A methionine in a loop of the target, a Mor transcription activator family protein from Ectothiorhodospira, offers a flexible, nonpolar side chain beside a helix and the loop that follows it. The binder modelled on this site is a nanobody of 113 residues. All structures and binding outcomes here are computed, and none should be taken as an experimental result.

Target: MFREFRDTVGPALASKVQERFGGTTCRIPMTPTPSLVDALGSDDARQLCALAGGEAVAIPKGHHRRLAARNAQIREEAAAGARRNDLARAHGLTDRQIRRILRAGDG

Starting binder: DVQLVESGGGLVQPGGSLRLSCAASESISSLNRVAWYRQGPGEQRELVAVINKGGVTAYADSVKGRFTISRDNAKNMVYLLMSNLRPEDTAVYYCNRNRREPWGQGTQVTVSS

This is the structural model for those sequences.
């Protein structure tokens, strides 16, 4: 779904859309709206509308939001008793990274 | 479903002009967009230009300022006017409505001295 959108509008524009609208379903207008221009700039808004206007696109969370969701799951798994070594292997992280994530969640 | 047929290709000298035509089997006024793509030898198909239902256009950077996409709803046609052609514009050109199968046979454009 999002990969087809990315193929349609190109990786740079898709990444920008994900940064601004990640975690939502976005109905792309046929013509640029003021809010779309404010979010993307006039050229990118025009390109998006030309390439994908009239489409509804489920936009996955961006890298930053994926990190937050990943870190929340790591904290839940640790609270359920998962060991740091198992968390590191399961999530592709170092022990130091796991310790940092768990320490940040104490608040 | 809508069939799109390309025509108007040919051999042209560098700096020349050519107009490609895309004839639709049904009304184009209901299509969200129609686009031109091209595929050079050994290359993947790339977007060249798009025009959507609202008349908004976009172009690949390589053709901006040289190519113009337009539509004529009364004739059920989409056109690609190509100006100041370069050898690197040599390709088979396709019109399509969102990279959807099946593709037409395309129309060959060859830019050579």
């Amino acid at each position: 779904m999002f990969r087809e959108f990315r193929d349609t509008v190109g990786p740079a524009l898709a990444s920008k859309v994900q940064e601004r609208f990640g975690g939502t379903t976005c109905r792309i207008p046929m013509t640029p709206t003021p809010s779309l221009v404010d979010a993307l700039g006039s050229d990118d808004a025009r390109q998006l509308c030309a390439l994908a206007g009239g489409e509804a696109v489920a936009i996955p969370k961006g890298h930053h939001r994926r990190l937050a969701a990943r870190n929340a799951q790591i904290r839940e798994e640790a609270a359920a008793g998962a060991r740091r070594n198992d968390l590191a292997r399961a999530h592709g992280l170092t022990d130091r990274q796991i310790r940092r994530i768990l320490r940040a969640g104490d608040g | 479903d809508v069939q799109l047929v390309e025509s108007g290709g040919g051999l042209v000298q560098p700096g020349g002009s050519l107009r490609l035509s895309c004839a639709a089997s049904e009304s184009i006024s209901s299509l969200n967009r129609v686009a031109w793509y091209r595929q050079g030898p050994g290359e993947q198909r790339e977007l060249v230009a798009v025009i959507n239902k609202g008349g908004v256009t976009a172009y690949a950077d390589s053709v901006k300022g040289r190519f113009t996409i337009s539509r004529d709803n009364a004739k059920n046609m989409v056109y690609l006017l190509m100006s100041n052609l370069r050898p690197e514009d040599t390709a088979v050109y396709y019109c399509n409505r969102n990279r959807r199968e099946p593709w037409g046979q395309g129309t060959q454009v060859t830019v050579s001295s």

Residues are numbered sequentially along each chain, not by an antibody scheme. In the starting model, binder N52 in CDR2 hydrogen bonds to the backbone of target M30 and C49 and rests against M30 and A50. Also in CDR2, V50 lies on target A50 and L51, K53 on M30, V56 on T31, R46 and A50, and A58 on Q47, while the backbone of T57 bonds to target R46. In CDR1, R33 bonds to the backbone of target L51 and G53, lies along L51 and A52, and forms a salt bridge with E55. Each mutant is built on the baseline, the best design so far, and compared with it. Edits always name binder residues.

With V50E and T57Q, predicted binding drops sharply. The model cannot place this mutant reliably, so its contacts are unknown. Glutamate at 50 would bring a charge against the nonpolar target A50 and L51, a plausible cost, although T57Q may contribute. The starting design remains the baseline.

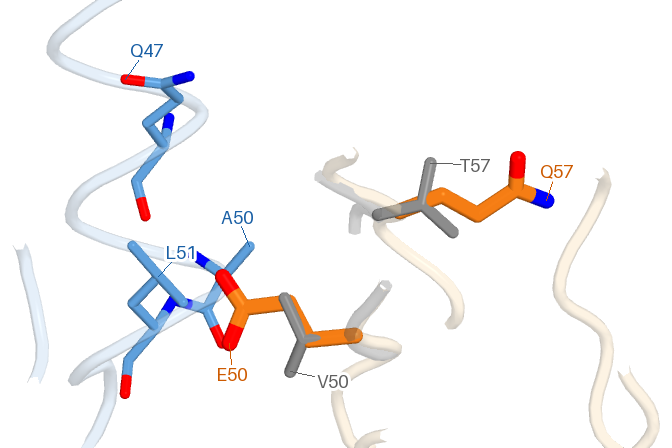
V50E and T57Q laid onto the baseline pose near target Q47, A50 and L51, with old side chains gray, new ones orange and target residues blue. In every panel, a dashed line is a polar contact in that particular model; some don't hold up in repeat predictions, and the text doesn't count them.

For the N32F, R33A and K53N mutant, the computed verdict is strongly detrimental. No dependable complex emerges. Alanine cannot make the side-chain bonds of R33, asparagine offers target M30 less nonpolar surface than lysine, and phenylalanine adds bulk where N32 only grazes M30, G53 and E55. Any of these could be responsible.

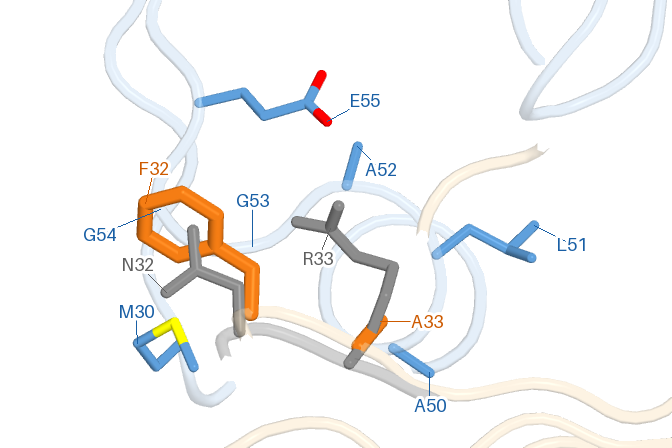
R33A and N32F near target M30, L51, G53 and E55.

Against the baseline, K53T, T57V and A58D are predicted to lose heavily. The binding mode is unresolved. Threonine may be too short to cover target M30 as K53 does, and aspartate puts a charge where a methyl group meets target Q47.

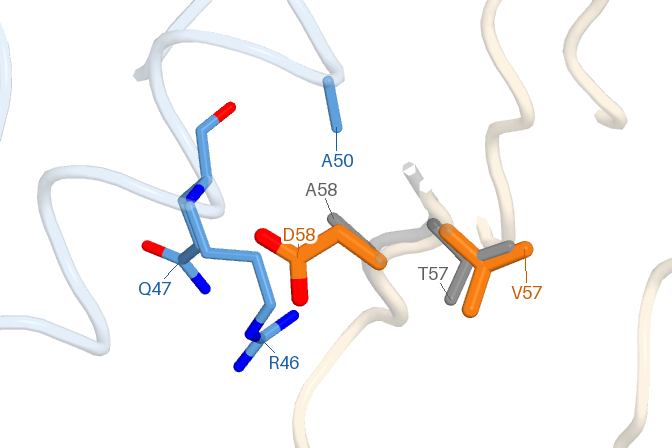
A58D and T57V laid onto the baseline pose near target R46, Q47 and A50.

For R33Q with A58F, the modelled call is no real difference. Q33 keeps a backbone hydrogen bond and side-chain contact with target L51, but gives up A52, G53 and the E55 salt bridge. Binder N32 takes over bonding to the G53 backbone, and F58 rests on target Q47 as alanine did. The salt bridge therefore appears dispensable, though a gain from one edit could mask a loss from the other. Neither is carried forward.

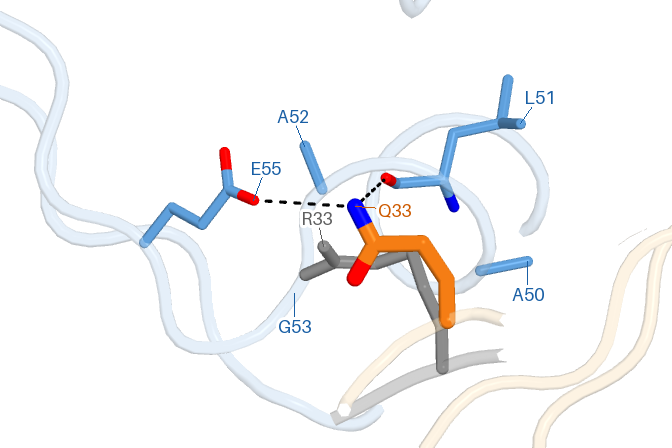
R33Q near target A50, L51, A52, G53 and E55.

If N52H and G54S are made, predicted binding goes down. The nanobody adopts a different pose, in which H52 bonds to target E77 and lies against A90 and H91, while S54 brushes R89 and A90. These contacts replace those with target M30, C49 and A50, suggesting that the altered CDR2 no longer fits the original site well.

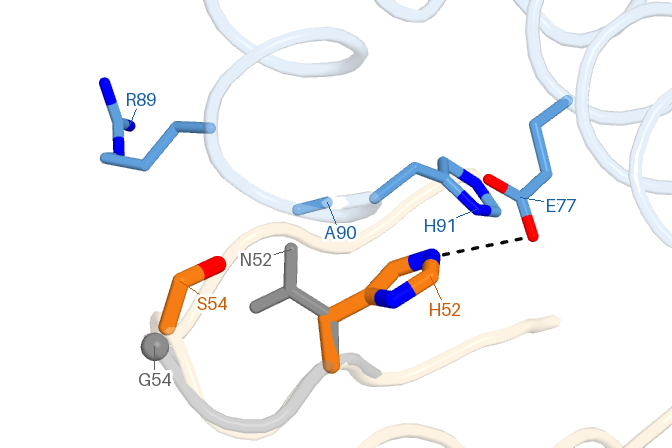
N52H and G54S near target E77, R89, A90 and H91, with the old binder laid onto the mutant's pose.

The N32H, N52P and G54S mutant is judged highly detrimental in the model. Its position on the target is uncertain. Proline has no amide side chain to bond with the backbone of target M30 and C49, and losing glycine at 54 may further restrict the CDR2 turn. The part played by N32H is unknown.

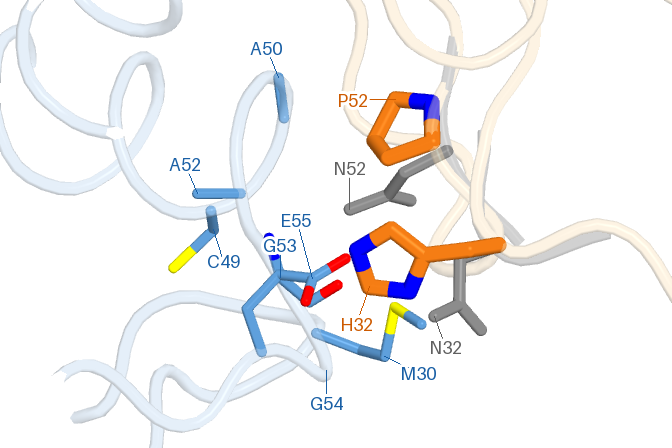
N52P and N32H laid onto the baseline pose near target M30, C49, G53 and E55.

R33T with N52L is expected to fall far behind the baseline. No credible pose is found. Leucine is close to asparagine in size but cannot hydrogen bond through its side chain, and threonine may not reach the target L51 backbone. Both edits thus threaten polar links to the target's main chain.

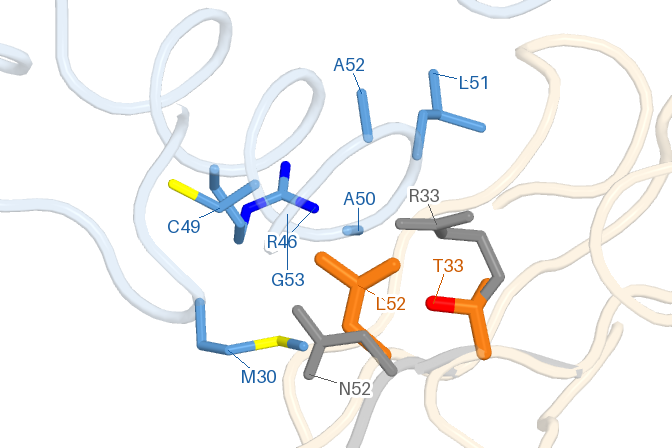
R33T and N52L laid onto the baseline pose near target M30, C49, L51 and G53.

For N52F, K53V and Y59S, the predicted call is much worse. The model settles on no trustworthy arrangement. A phenyl ring at 52 cannot replace the bonds to target M30 and C49, and valine shortens the neighbor that lies on M30. Binder Y59 has no stable target contact, so any effect of Y59S is probably indirect.

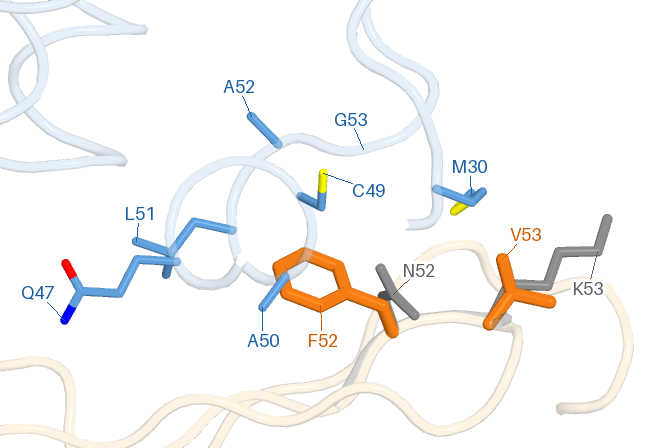
N52F and K53V laid onto the baseline pose near target M30, C49 and A50.

Making R33H, V50L and A58W lowers predicted binding greatly. The resulting interface is too uncertain to read. Leucine and tryptophan enlarge two small residues facing the target helix at Q47, A50 and L51, so crowding is possible, while histidine changes the reach and bonding geometry at 33.

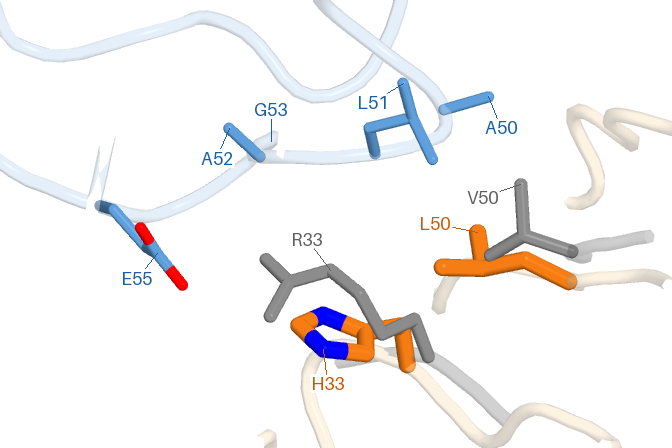
R33H and V50L near target A50, L51, G53 and E55.

The computed verdict on R33Y, V50N and T57P is severely detrimental. Docking is again unreliable. Asparagine puts a polar group on target A50 and L51, tyrosine brings a rigid ring to 33, and proline may distort the stretch of binder backbone that bonds to target R46.

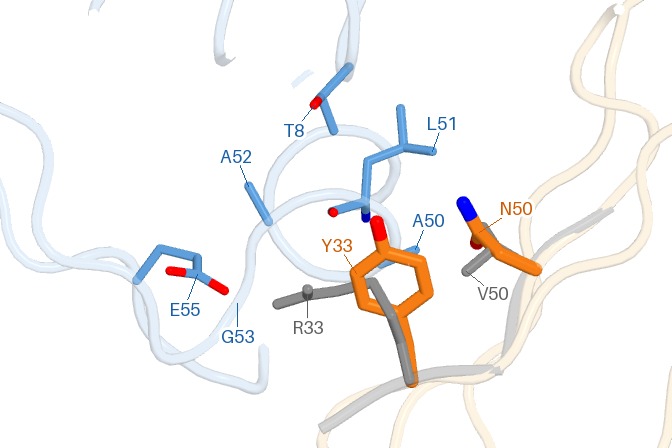
R33Y and V50N laid onto the baseline pose near target A50, L51 and E55.

Compared with the baseline, N52Y and K53R likely lose by a wide margin in predicted binding. The mutant has no well-defined pose. Arginine preserves the charge and long stem of lysine, so suspicion falls mainly on tyrosine, which may be too large for the space between target M30 and A50. The pairing cannot confirm this.

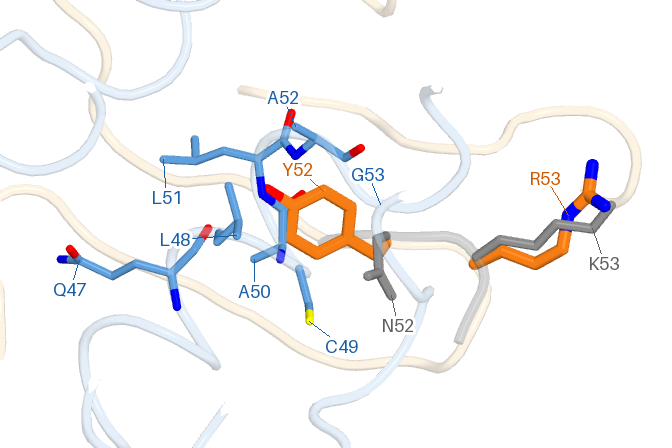
N52Y and K53R laid onto the baseline pose near target C49, A50 and L51.

For R33F, G54R and N98S, the modelled call is worse. F33 still touches target L51 but makes none of the polar contacts of arginine. R54 rests on target M30, and S98 in CDR3, like the asparagine before it, has no lasting contact. Binder V56 gains target P32, and framework K64 forms a salt bridge with target D43. These additions apparently do not make up for the losses, which include the hydrogen bond to L51.

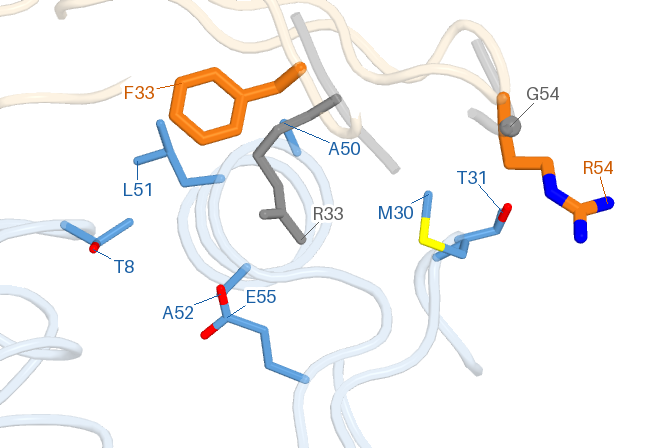
R33F and G54R near target M30, T31, L51 and E55.

With T57L and A58I, predicted binding falls steeply. The model gives no firm placement. The branched isoleucine may fit poorly against target Q47, but position 57 bonds to target R46 through its backbone, which leucine retains, so the old contacts do not clearly explain the size of the loss.

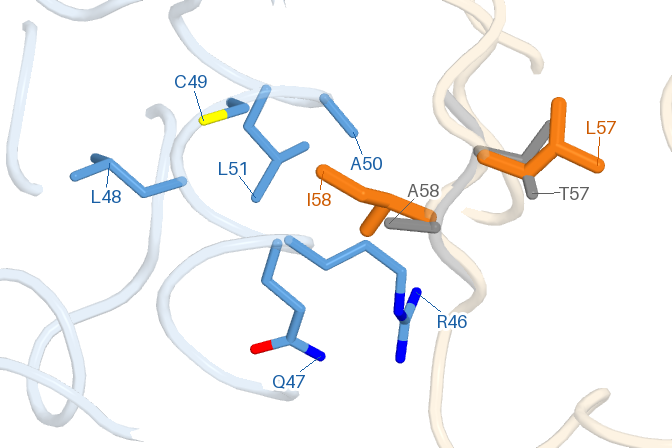
A58I and T57L laid onto the baseline pose near target R46, Q47 and A50.

The R33F, N52S and R99Y mutant is computed to be very detrimental. Its contacts cannot be assigned. R33F has already appeared in a mutant that stays on the site, which points toward the other edits or the combination. Serine may be too short to bridge target M30 and C49, and tyrosine adds a ring where R99 in CDR3 only skims target D7 and T8.

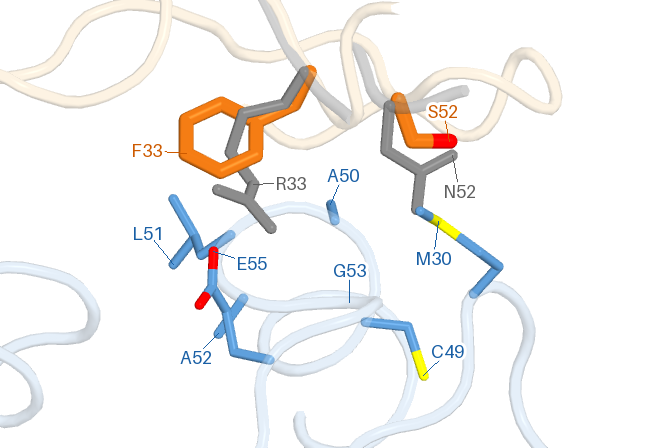
R33F and N52S laid onto the baseline pose near target M30, C49, L51 and E55.

Against the baseline, R33N with R99N is predicted to win on binding. N33 keeps the backbone bond and side-chain contact with target L51 while releasing A52, G53 and E55, and binder N32 bonds to the G53 backbone instead. N99 gains a hydrogen bond to the backbone of target D7, binder N98 settles against T8, and binder K64 pairs with D43. The CDR1 pattern resembles that of the R33Q mutant, so the new CDR3 contacts may supply the advantage, but neither edit is tested alone. Both are carried into a new baseline.

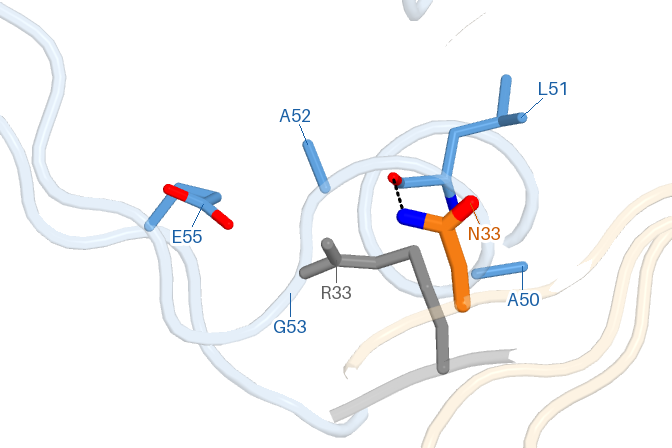
R33N near target A50, L51, A52, G53 and E55.

For G54R with N98W, the predicted call is far worse. No convincing complex forms in the model. Binder N98 now lies against target T8, where tryptophan may be too bulky. Arginine also removes the flexible glycine beside target M30, and every mutant lacking that glycine has fared poorly.

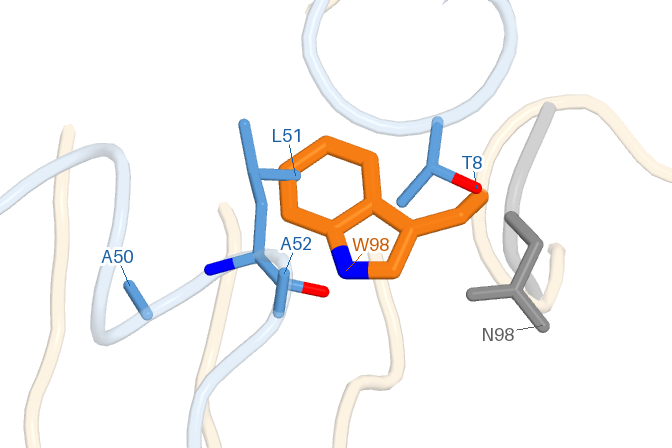
N98W laid onto the baseline pose near target T8, A50, L51 and A52.

If V56T, T57I and A58F are made, predicted binding goes up. Threonine has nearly the shape of valine but adds a hydroxyl, and T56 bonds to target T31 and the M30 backbone while staying on A50. F58 spreads across target R46 and Q47, covering the arginine that position 56 no longer touches. I57 loses the backbone bond to R46 and only grazes R46 and A50. Binder N33 loses its nonpolar contact with target L51. The new polar bonds and the wider ring contact plausibly outweigh these losses, though credit cannot be divided. All three edits join the baseline.

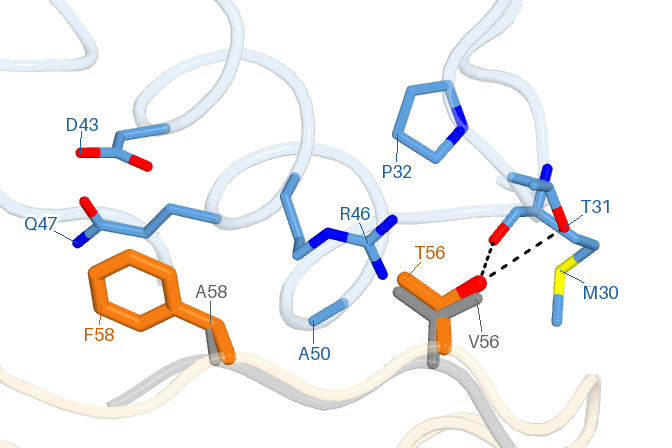
V56T and A58F near target M30, T31, R46, Q47 and A50.

The computed verdict on V50L with T56L is strongly detrimental. The pose can no longer be trusted. Leucine at 56 removes the hydroxyl that bonds to target M30 and T31, and leucine at 50 may crowd target A50 and L51. The baseline is unchanged.

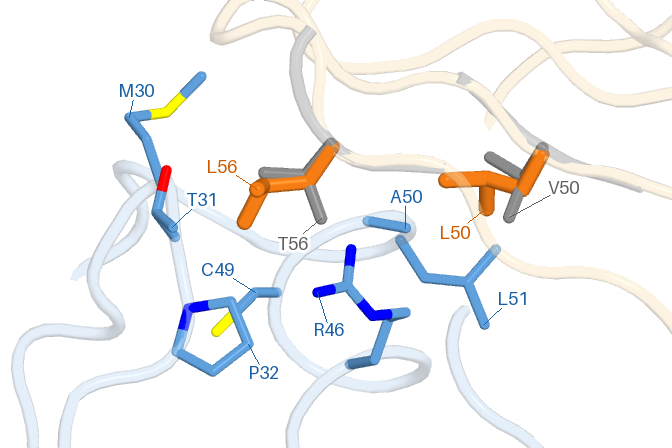
T56L and V50L laid onto the baseline pose near target M30, T31, A50 and L51.

The best design overall carries R33N, V56T, T57I, A58F and R99N. It is predicted to bind far better than the starting nanobody, and its interface is modelled with confidence.

Final binder: DVQLVESGGGLVQPGGSLRLSCAASESISSLNNVAWYRQGPGEQRELVAVINKGGTIFYADSVKGRFTISRDNAKNMVYLLMSNLRPEDTAVYYCNRNNREPWGQGTQVTVSS

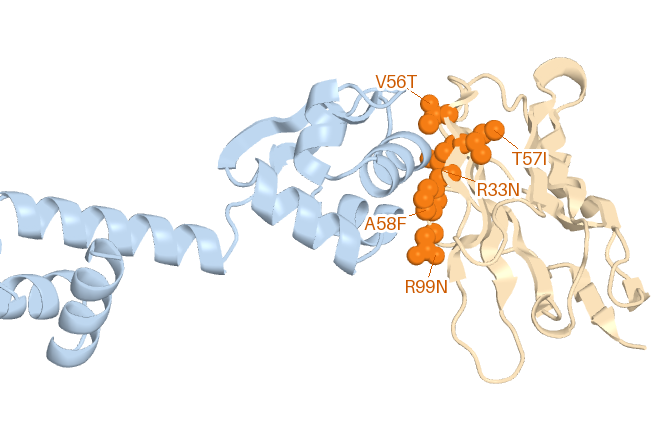
The whole final complex, with the target pale blue, the binder pale orange and side chains that differ from the start as orange spheres.

For this target, the predictions favor compact polar side chains that bond to exposed backbone. Binder N52 engages target M30 and C49, T56 engages M30 and T31, N33 engages L51, and N32 engages G53. In CDR3, N99 bonds to the target D7 backbone, N98 rests on T8, and R100 bonds to T8 and the E4 backbone. The salt bridge to target E55 is not required.

Nonpolar contacts complete the modelled interface, with a small valine at 50 on target A50 and L51, framework L47 on L51, lysine at 53 along M30, and phenylalanine at 58 over R46 and Q47. Framework K64 pairs with target D43, although binder D61 places a like charge nearby.

The predictions argue against replacing binder V50, N52, K53 or G54, against rings at 33, and against bulky residues at 56 or 98. Size alone is no guide at 58, where mutants with aspartate, isoleucine or tryptophan all lose and those with phenylalanine tie or win. Because every mutant combines edits, each of these preferences remains an inference.